The binder covers a patch on an MGMT family protein from Marinomonas, where two short helical stretches and the loop between them present nonpolar side chains mixed with a few polar and acidic ones. The binder is a nanobody, numbered sequentially along its chain rather than by an antibody scheme.

Target sequence: MTNQAIDNFKSQVFLILNNVPRGECIAYGELAALAGFPNHARQVGAMMKNLPKDTNLPWHRVVNARKRISFPENTEGYLRQKEKLEQEGWVIIGTKLAMKTD

Starting binder: EVQLVESGGGQVETGGSLRLSCQASGSISDPFLLAWFRQRPGKEREFVATIFSNSDVTTYGSSVKGRFTISRDNAKSTVYLQMNSLKPEDTAVYYCYARRSLRSSWGQGTQVTVSS

Computed backbone of the complex, before any changes:
Amino acid sequence: MTNQAIDNFKSQVFLILNNVPRGECIAYGELAALAGFPNHARQVGAMMKNLPKDTNLPWHRVVNARKRISFPENTEGYLRQKEKLEQEGWVIIGTKLAMKTD
Amino acid sequence: EVQLVESGGGQVETGGSLRLSCQASGSISDPFLLAWFRQRPGKEREFVATIFSNSDVTTYGSSVKGRFTISRDNAKSTVYLQMNSLKPEDTAVYYCYARRSLRSSWGQGTQVTVSS
């Protein structure tokens, strides 16, 4: 990919992500496809991991296709994402988004 | 489960217009995102346009921006794609897509063929 194509991809990912509402979630592969670059789920994952800790982007709403948090259990990333998802009414069992309470 | 059925495809000359419709069965009020994708011959399925249900924000692929318009009619449970200034490279099977929570639905597709 060219540097320009990478920048356009990032801008589109962030635009779409910013419009995923509270209590919803989207898979990495879907977000990549909607941003115009299917098969780039790994790059979407890297974008989420590299966001500043004080970001207002709802990176926590991005999960894998199996409805799971992709960070290994009990890592910093896992705990941050789990907390934010729980605040939005998700029940998390291990890494799985099991049900909504609200 | 939401089922999606596309219609409005067909053959049109370069410079022409077509309007695609996507009729949903079941509840459409829940999807937060509705979209059109297309698959050109020998290519992977690619994004065309998106509309967000609760904000009416729209986004477009760079190759169609300014020529295509996505819209919806919630009362009719229908999503539209108005395609103007069509080019041979717009030839593809066009798919409707709906997303809610972790569920997504795809239509079976409708063929659009743009002749020179």

Every structure and every change in binding described here is a computed prediction, not a measurement. Each variant is compared with the parent, the best design up to that point, and all edits are in the binder.

## Variant 1: F52L and L102F

F52, in CDR2, rests on target I16 and N19, while L102, in CDR3, lies against target C25, V63 and K67. With both edited, predicted affinity is lower. F102 keeps the same partners, but L52 only grazes N19, and binder Y97 picks up target L34. The lost packing at 52 is the likelier cause, though the pair cannot show this.

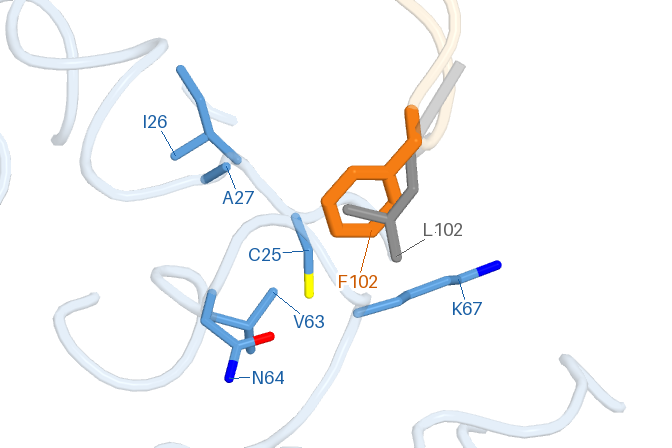
L102F near target C25, V63 and K67, with the old side chain in gray, the new one in orange and target residues in blue. These views use one predicted model apiece and draw its polar contacts as dashes; the text goes by what most predictions agree on, which may be fewer bonds.

## Variant 2: F32I and Y97F

F32, in CDR1, covers target V20, P21 and E24, and Y97, in CDR3, hydrogen-bonds to target E30. The predicted effect is strongly negative. No reliable complex is modelled. Losing the flat ring, the hydroxyl or both could be responsible.

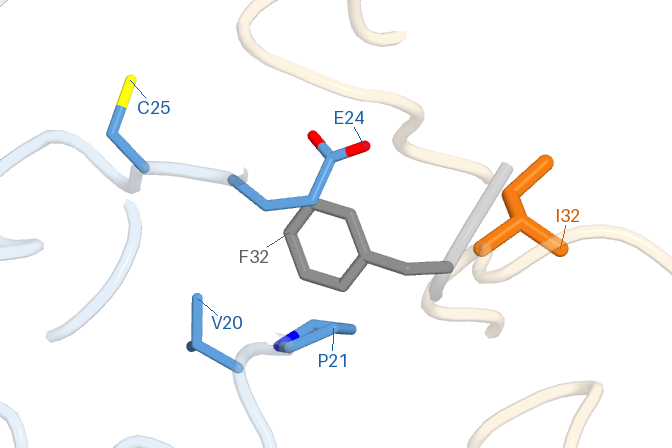
F32I beside target V20, P21 and E24.

## Variant 3: S104N

S104, in CDR3, just brushes target E30. Asparagine here is predicted to be harmless, with no gain either, so the parent stays. N104 makes no consistent contact, suggesting that this position lies at the margin of the interface.

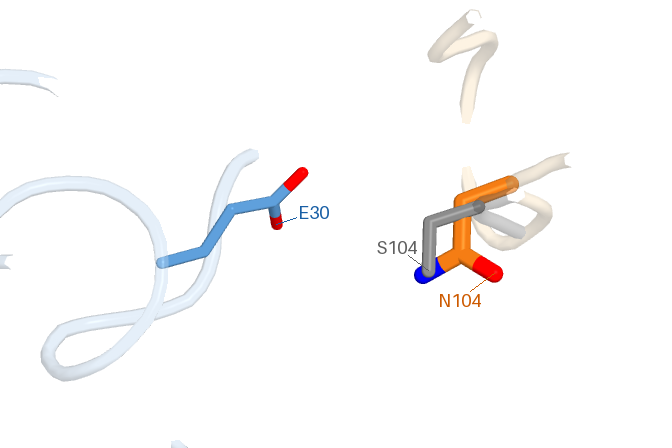
S104N near target E30.

## Variant 4: F32N

This edit puts a small amide in place of the ring lying over target V20, P21 and E24. Predicted affinity decreases sharply, and the binder has no dependable placement. Asparagine probably cannot supply the broad nonpolar face that valine and proline favor.

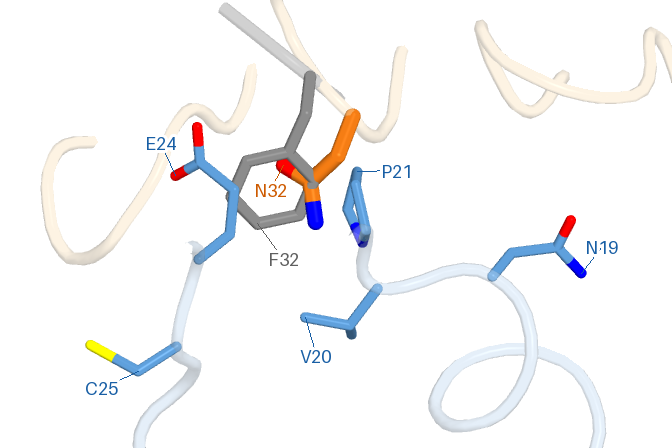
F32N with target N19, V20, P21 and E24.

## Variant 5: F32D

The same ring, on target V20, P21 and E24, now becomes an acid. The edit is predicted to be very harmful. The bound arrangement is too uncertain to read, but aspartate would both give up the packing and bring a negative charge near E24.

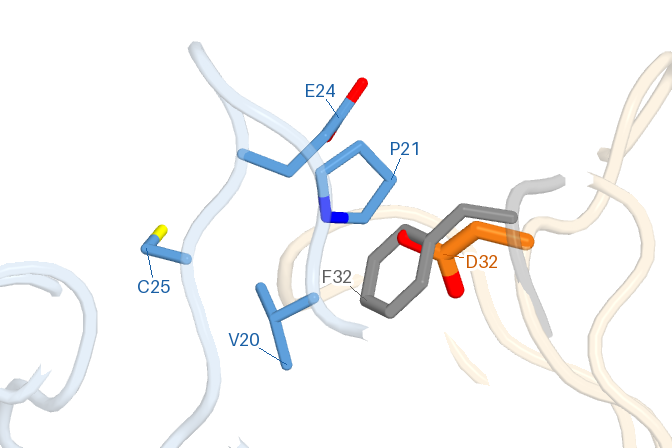
F32D next to target V20, P21 and E24.

## Variant 6: A35M

Binder A35, at the end of CDR1, makes only glancing contact with target L34. With methionine, predicted affinity is much lower, and no trustworthy complex emerges. There may be no room for a longer side chain, since binder L33, F37 and F47 already gather around L34.

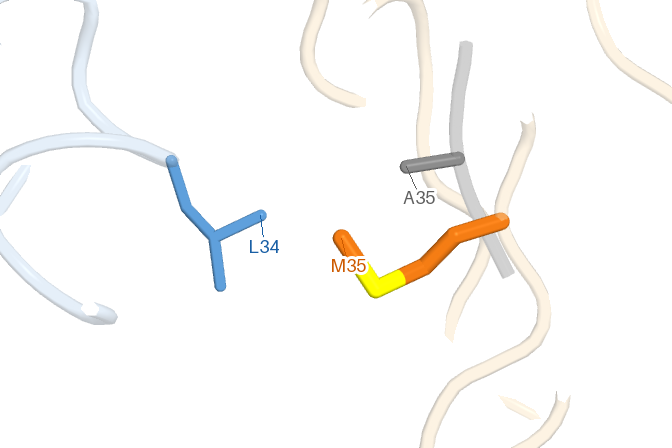
A35M beside target L34.

## Variant 7: F52V

Valine replaces the CDR2 ring that meets target I16 and N19. The predicted effect is large and negative, leaving the binder's position unresolved. Valine is nonpolar too, but is presumably too short to reach across the same surface.

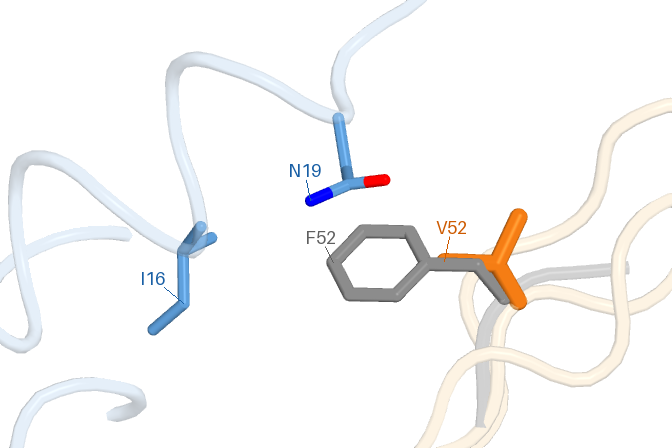
F52V near target I16 and N19, with the variant laid onto the parent's pose.

## Variant 8: F52L and S104Y

F52 sits on target I16 and N19, and S104 is at the fringe of target E30. Together these edits are predicted to be very harmful. With no credible pose to inspect, the smaller side chain at 52 cannot be separated from the bulkier one at 104.

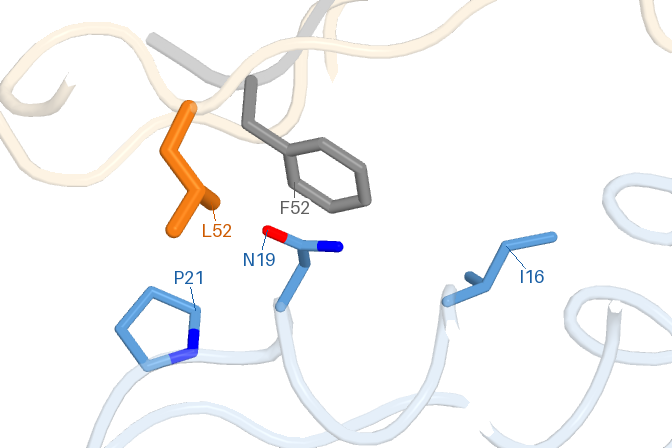
F52L with target I16, N19 and P21.

## Variant 9: L102Y

L102 touches target C25, V63 and K67. Predicted affinity is about the same with tyrosine, and the edit is not kept. Y102 retains only K67, while binder S55 gains a hydrogen bond to target N19. The changes may offset each other, or this site may simply be tolerant.

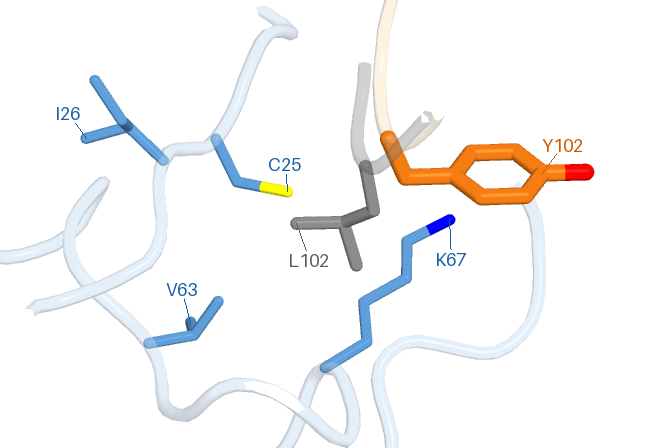
L102Y among target C25, V63 and K67.

## Variant 10: L102R

A long, positive side chain replaces the leucine against target C25, V63 and K67. The predicted effect is neutral, and the parent is retained. R102 finds no stable partner, and binder S101 loses its backbone hydrogen bond to target E24. The contacts do not explain why these losses cost so little.

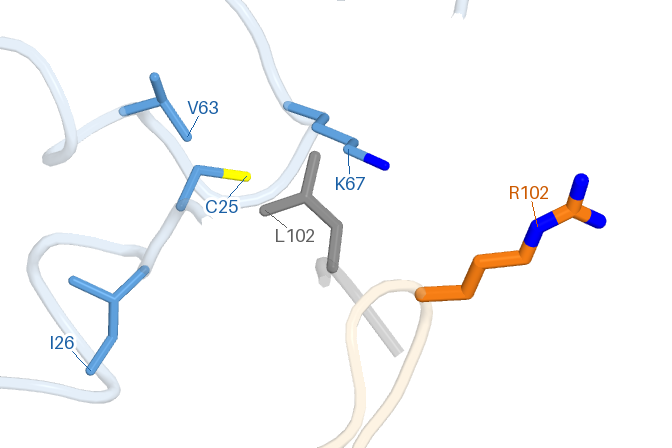
L102R near target C25, V63 and K67.

## Variant 11: F32H and T59S

F32 lies over target V20, P21 and E24, and T59, in CDR2, touches target L15. Predicted affinity decreases. H32 has no lasting contact, while S59 hydrogen-bonds to target Q12. Binder F52 moves from target I16 toward V20 and P21, and binder Y97 gains target L34. A polar ring may be a poor substitute at 32, but T59S could share the blame.

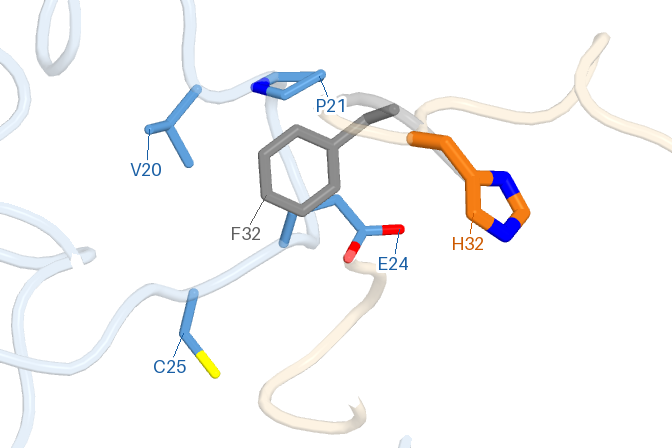
F32H beside target V20, P21 and E24.

## Variant 12: S101L and L102F

S101, in CDR3, hydrogen-bonds to target E24 through both backbone and side chain, and L102 meets target C25, V63 and K67. Predicted affinity increases, and this variant becomes the parent. L101 keeps the backbone bond and lies against target E24 and W90. F102 adds target W90 and L97 to its earlier partners. The loop seems to profit from covering more nonpolar surface, though neither edit is tested alone here.

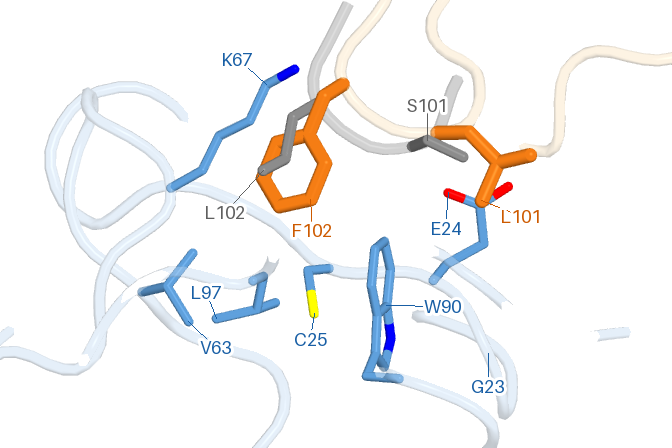
S101L and L102F with target E24, C25, V63, K67, W90 and L97.

## Variant 13: F52L

F52 contacts target I16 and N19, and this time leucine is the only edit. Predicted affinity is far lower. L52 touches target P21 instead, and binder V57, T59 and L101 lose target N19, L15 and W90, respectively. New contacts from binder Y97 to target L34 and binder R99 to target I26 evidently do not compensate. The phenylalanine appears to seat the surrounding interface as well as make its own contacts.

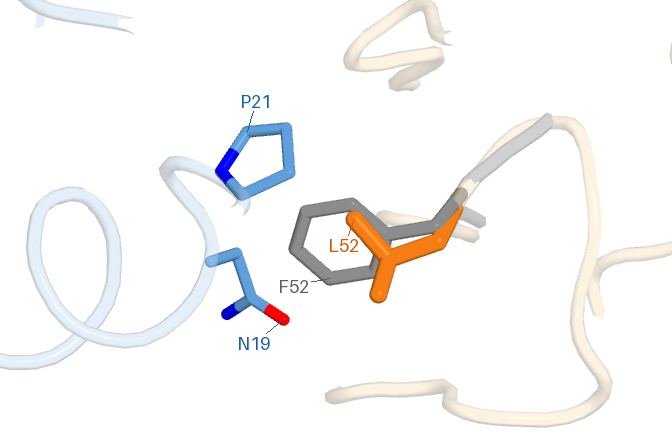
F52L near target N19 and P21, with the old binder laid onto the new pose.

## Variant 14: R99L

In the parent, R99 of CDR3 forms salt bridges with target E24 and E30, leans on E30 and hydrogen-bonds to the backbone of target C25. Leucine is predicted to be helpful and is carried forward. L99 nestles against target I26 and E30. Salt bridges must repay the cost of stripping water from charged groups, so a compact nonpolar contact may be worth more here.

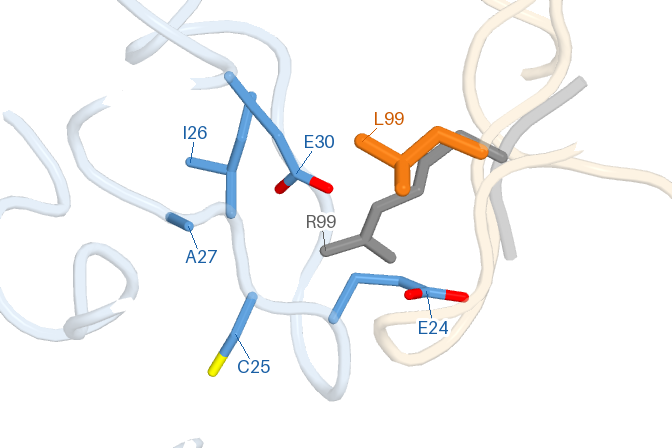
R99L among target E24, C25, I26 and E30.

## Variant 15: F102L

F102 contacts target C25, V63, K67, W90 and L97, and this edit restores the original leucine. Predicted affinity is higher, giving a new parent. L102 keeps those partners and adds target I26, although binder R103 now sits near the like-charged target K67. Leucine may fit better in this version of the loop, which also suggests that S101L drove the gain in variant 12.

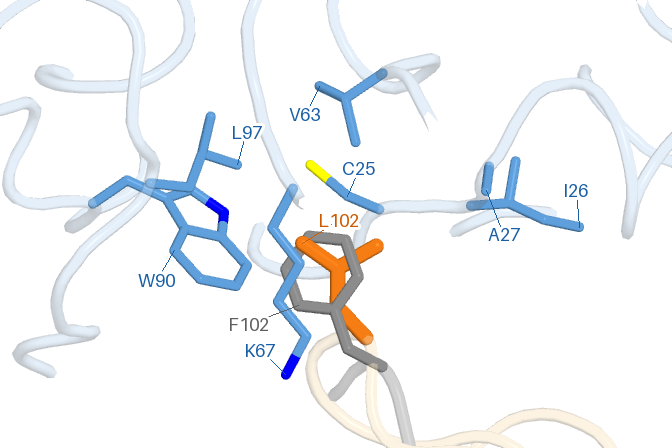
F102L with target C25, I26, V63, K67, W90 and L97.

## Variant 16: F32K and F52W

F32 covers target V20, P21 and E24, and F52 covers target I16 and N19. The predicted effect is strongly negative, and the binder shifts. W52 takes over the former site of F32, while K32 forms a salt bridge with target E30 and a hydrogen bond to the target C25 backbone. CDR2 finds new partners, but binder F47 leaves target L34 and binder L101 leaves target E24. The new contacts seem not to repay the displacement, which cannot be assigned to either edit.

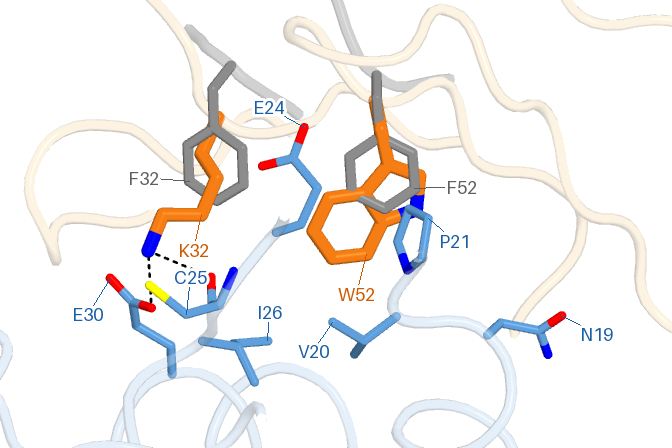
F32K and F52W near target V20, P21, E24, C25 and E30, with the old binder laid onto the new pose.

## Variant 17: L33P and F52V

Binder L33, in CDR1, rests against target L34, and F52 against target I16 and N19. Predicted affinity decreases greatly, with no convincing bound structure. F52V alone had a similar effect in an earlier parent, so any added cost of proline is unknown.

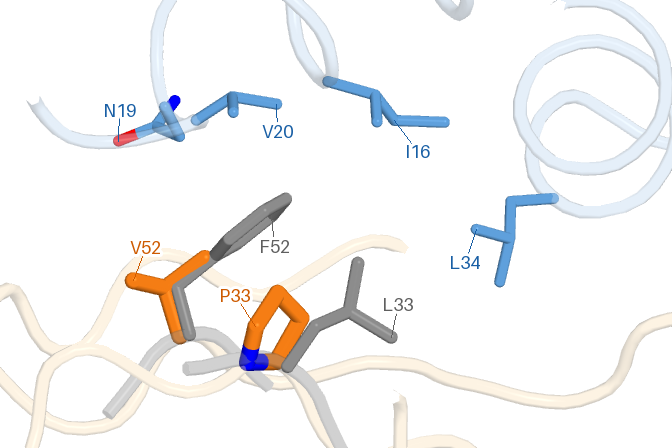
L33P and F52V near target I16, N19 and L34, with the variant laid onto the parent's pose.

## Variant 18: N54S

N54, in CDR2, only skims target P21. Serine leaves predicted affinity essentially unchanged and is not adopted. S54 has no regular partner, and a hydrogen bond from binder E44 to target N39 appears without evident benefit. Position 54 probably contributes little.

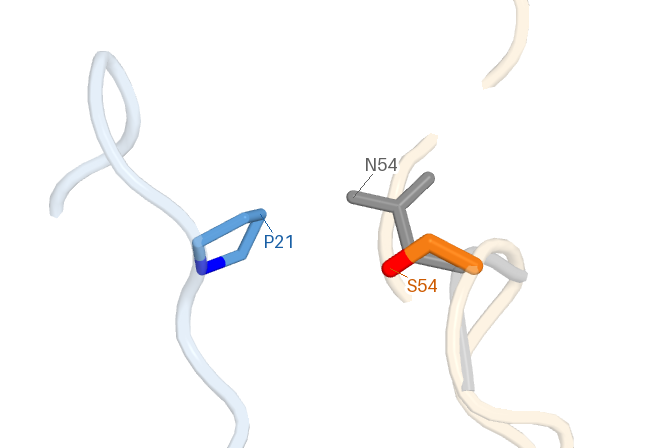
N54S near target P21.

## Variant 19: A35Y and L101W

A35 lightly touches target L34, while L101 holds its backbone bond to target E24 and lies against target E24, W90 and K100. The pair is predicted to be very harmful, and the complex cannot be modelled with confidence. Crowding at 35 would agree with the methionine result, but tryptophan at 101 is not tested separately.

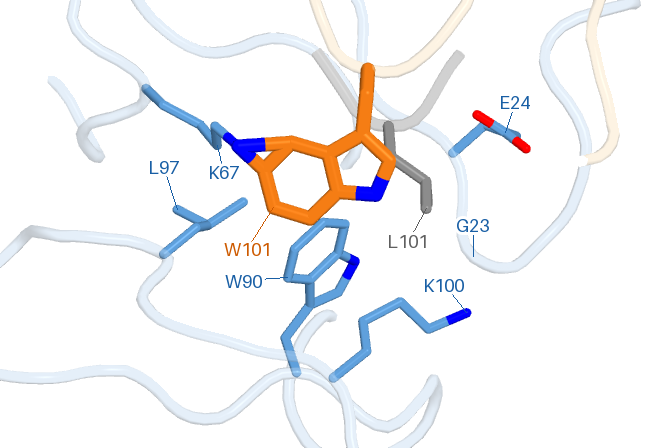
L101W among target E24, W90, L97 and K100.

## What the target favors

The best design is variant 15, which differs from the start by R99L and S101L. Its predicted affinity is much higher than the start's, and its interface is modelled with confidence.

Final binder: EVQLVESGGGQVETGGSLRLSCQASGSISDPFLLAWFRQRPGKEREFVATIFSNSDVTTYGSSVKGRFTISRDNAKSTVYLQMNSLKPEDTAVYYCYALRLLRSSWGQGTQVTVSS

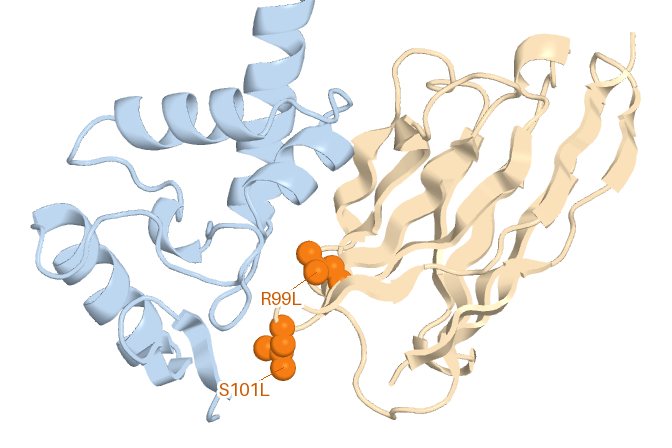
The final complex, with the target in pale blue, the binder in pale orange and the side chains that differ from the start as orange spheres.

The predictions favor phenylalanine at binder positions 32 and 52, the first over target V20, P21 and E24 and the second on target I16 and N19. Around target L34, the design keeps nonpolar binder L33, F37 and F47 beside a small A35. Binder Y97 retains its hydrogen bond to target E30, though its importance is never isolated.

In CDR3, the predictions favor leucines: binder L99 on target I26 and E30, L101 on target W90 with its backbone bonded to target E24, and L102 against target C25, I26, V63, K67, W90 and L97. Position 102 tolerates other side chains in the starting loop, and modest polar swaps at 54 and 104 matter little.

The predictions argue against polar or charged residues at 32, smaller side chains at 52 and bulk at 35. Although the target displays acidic groups here, they favor covering its nonpolar surface over pairing those charges with an arginine at 99.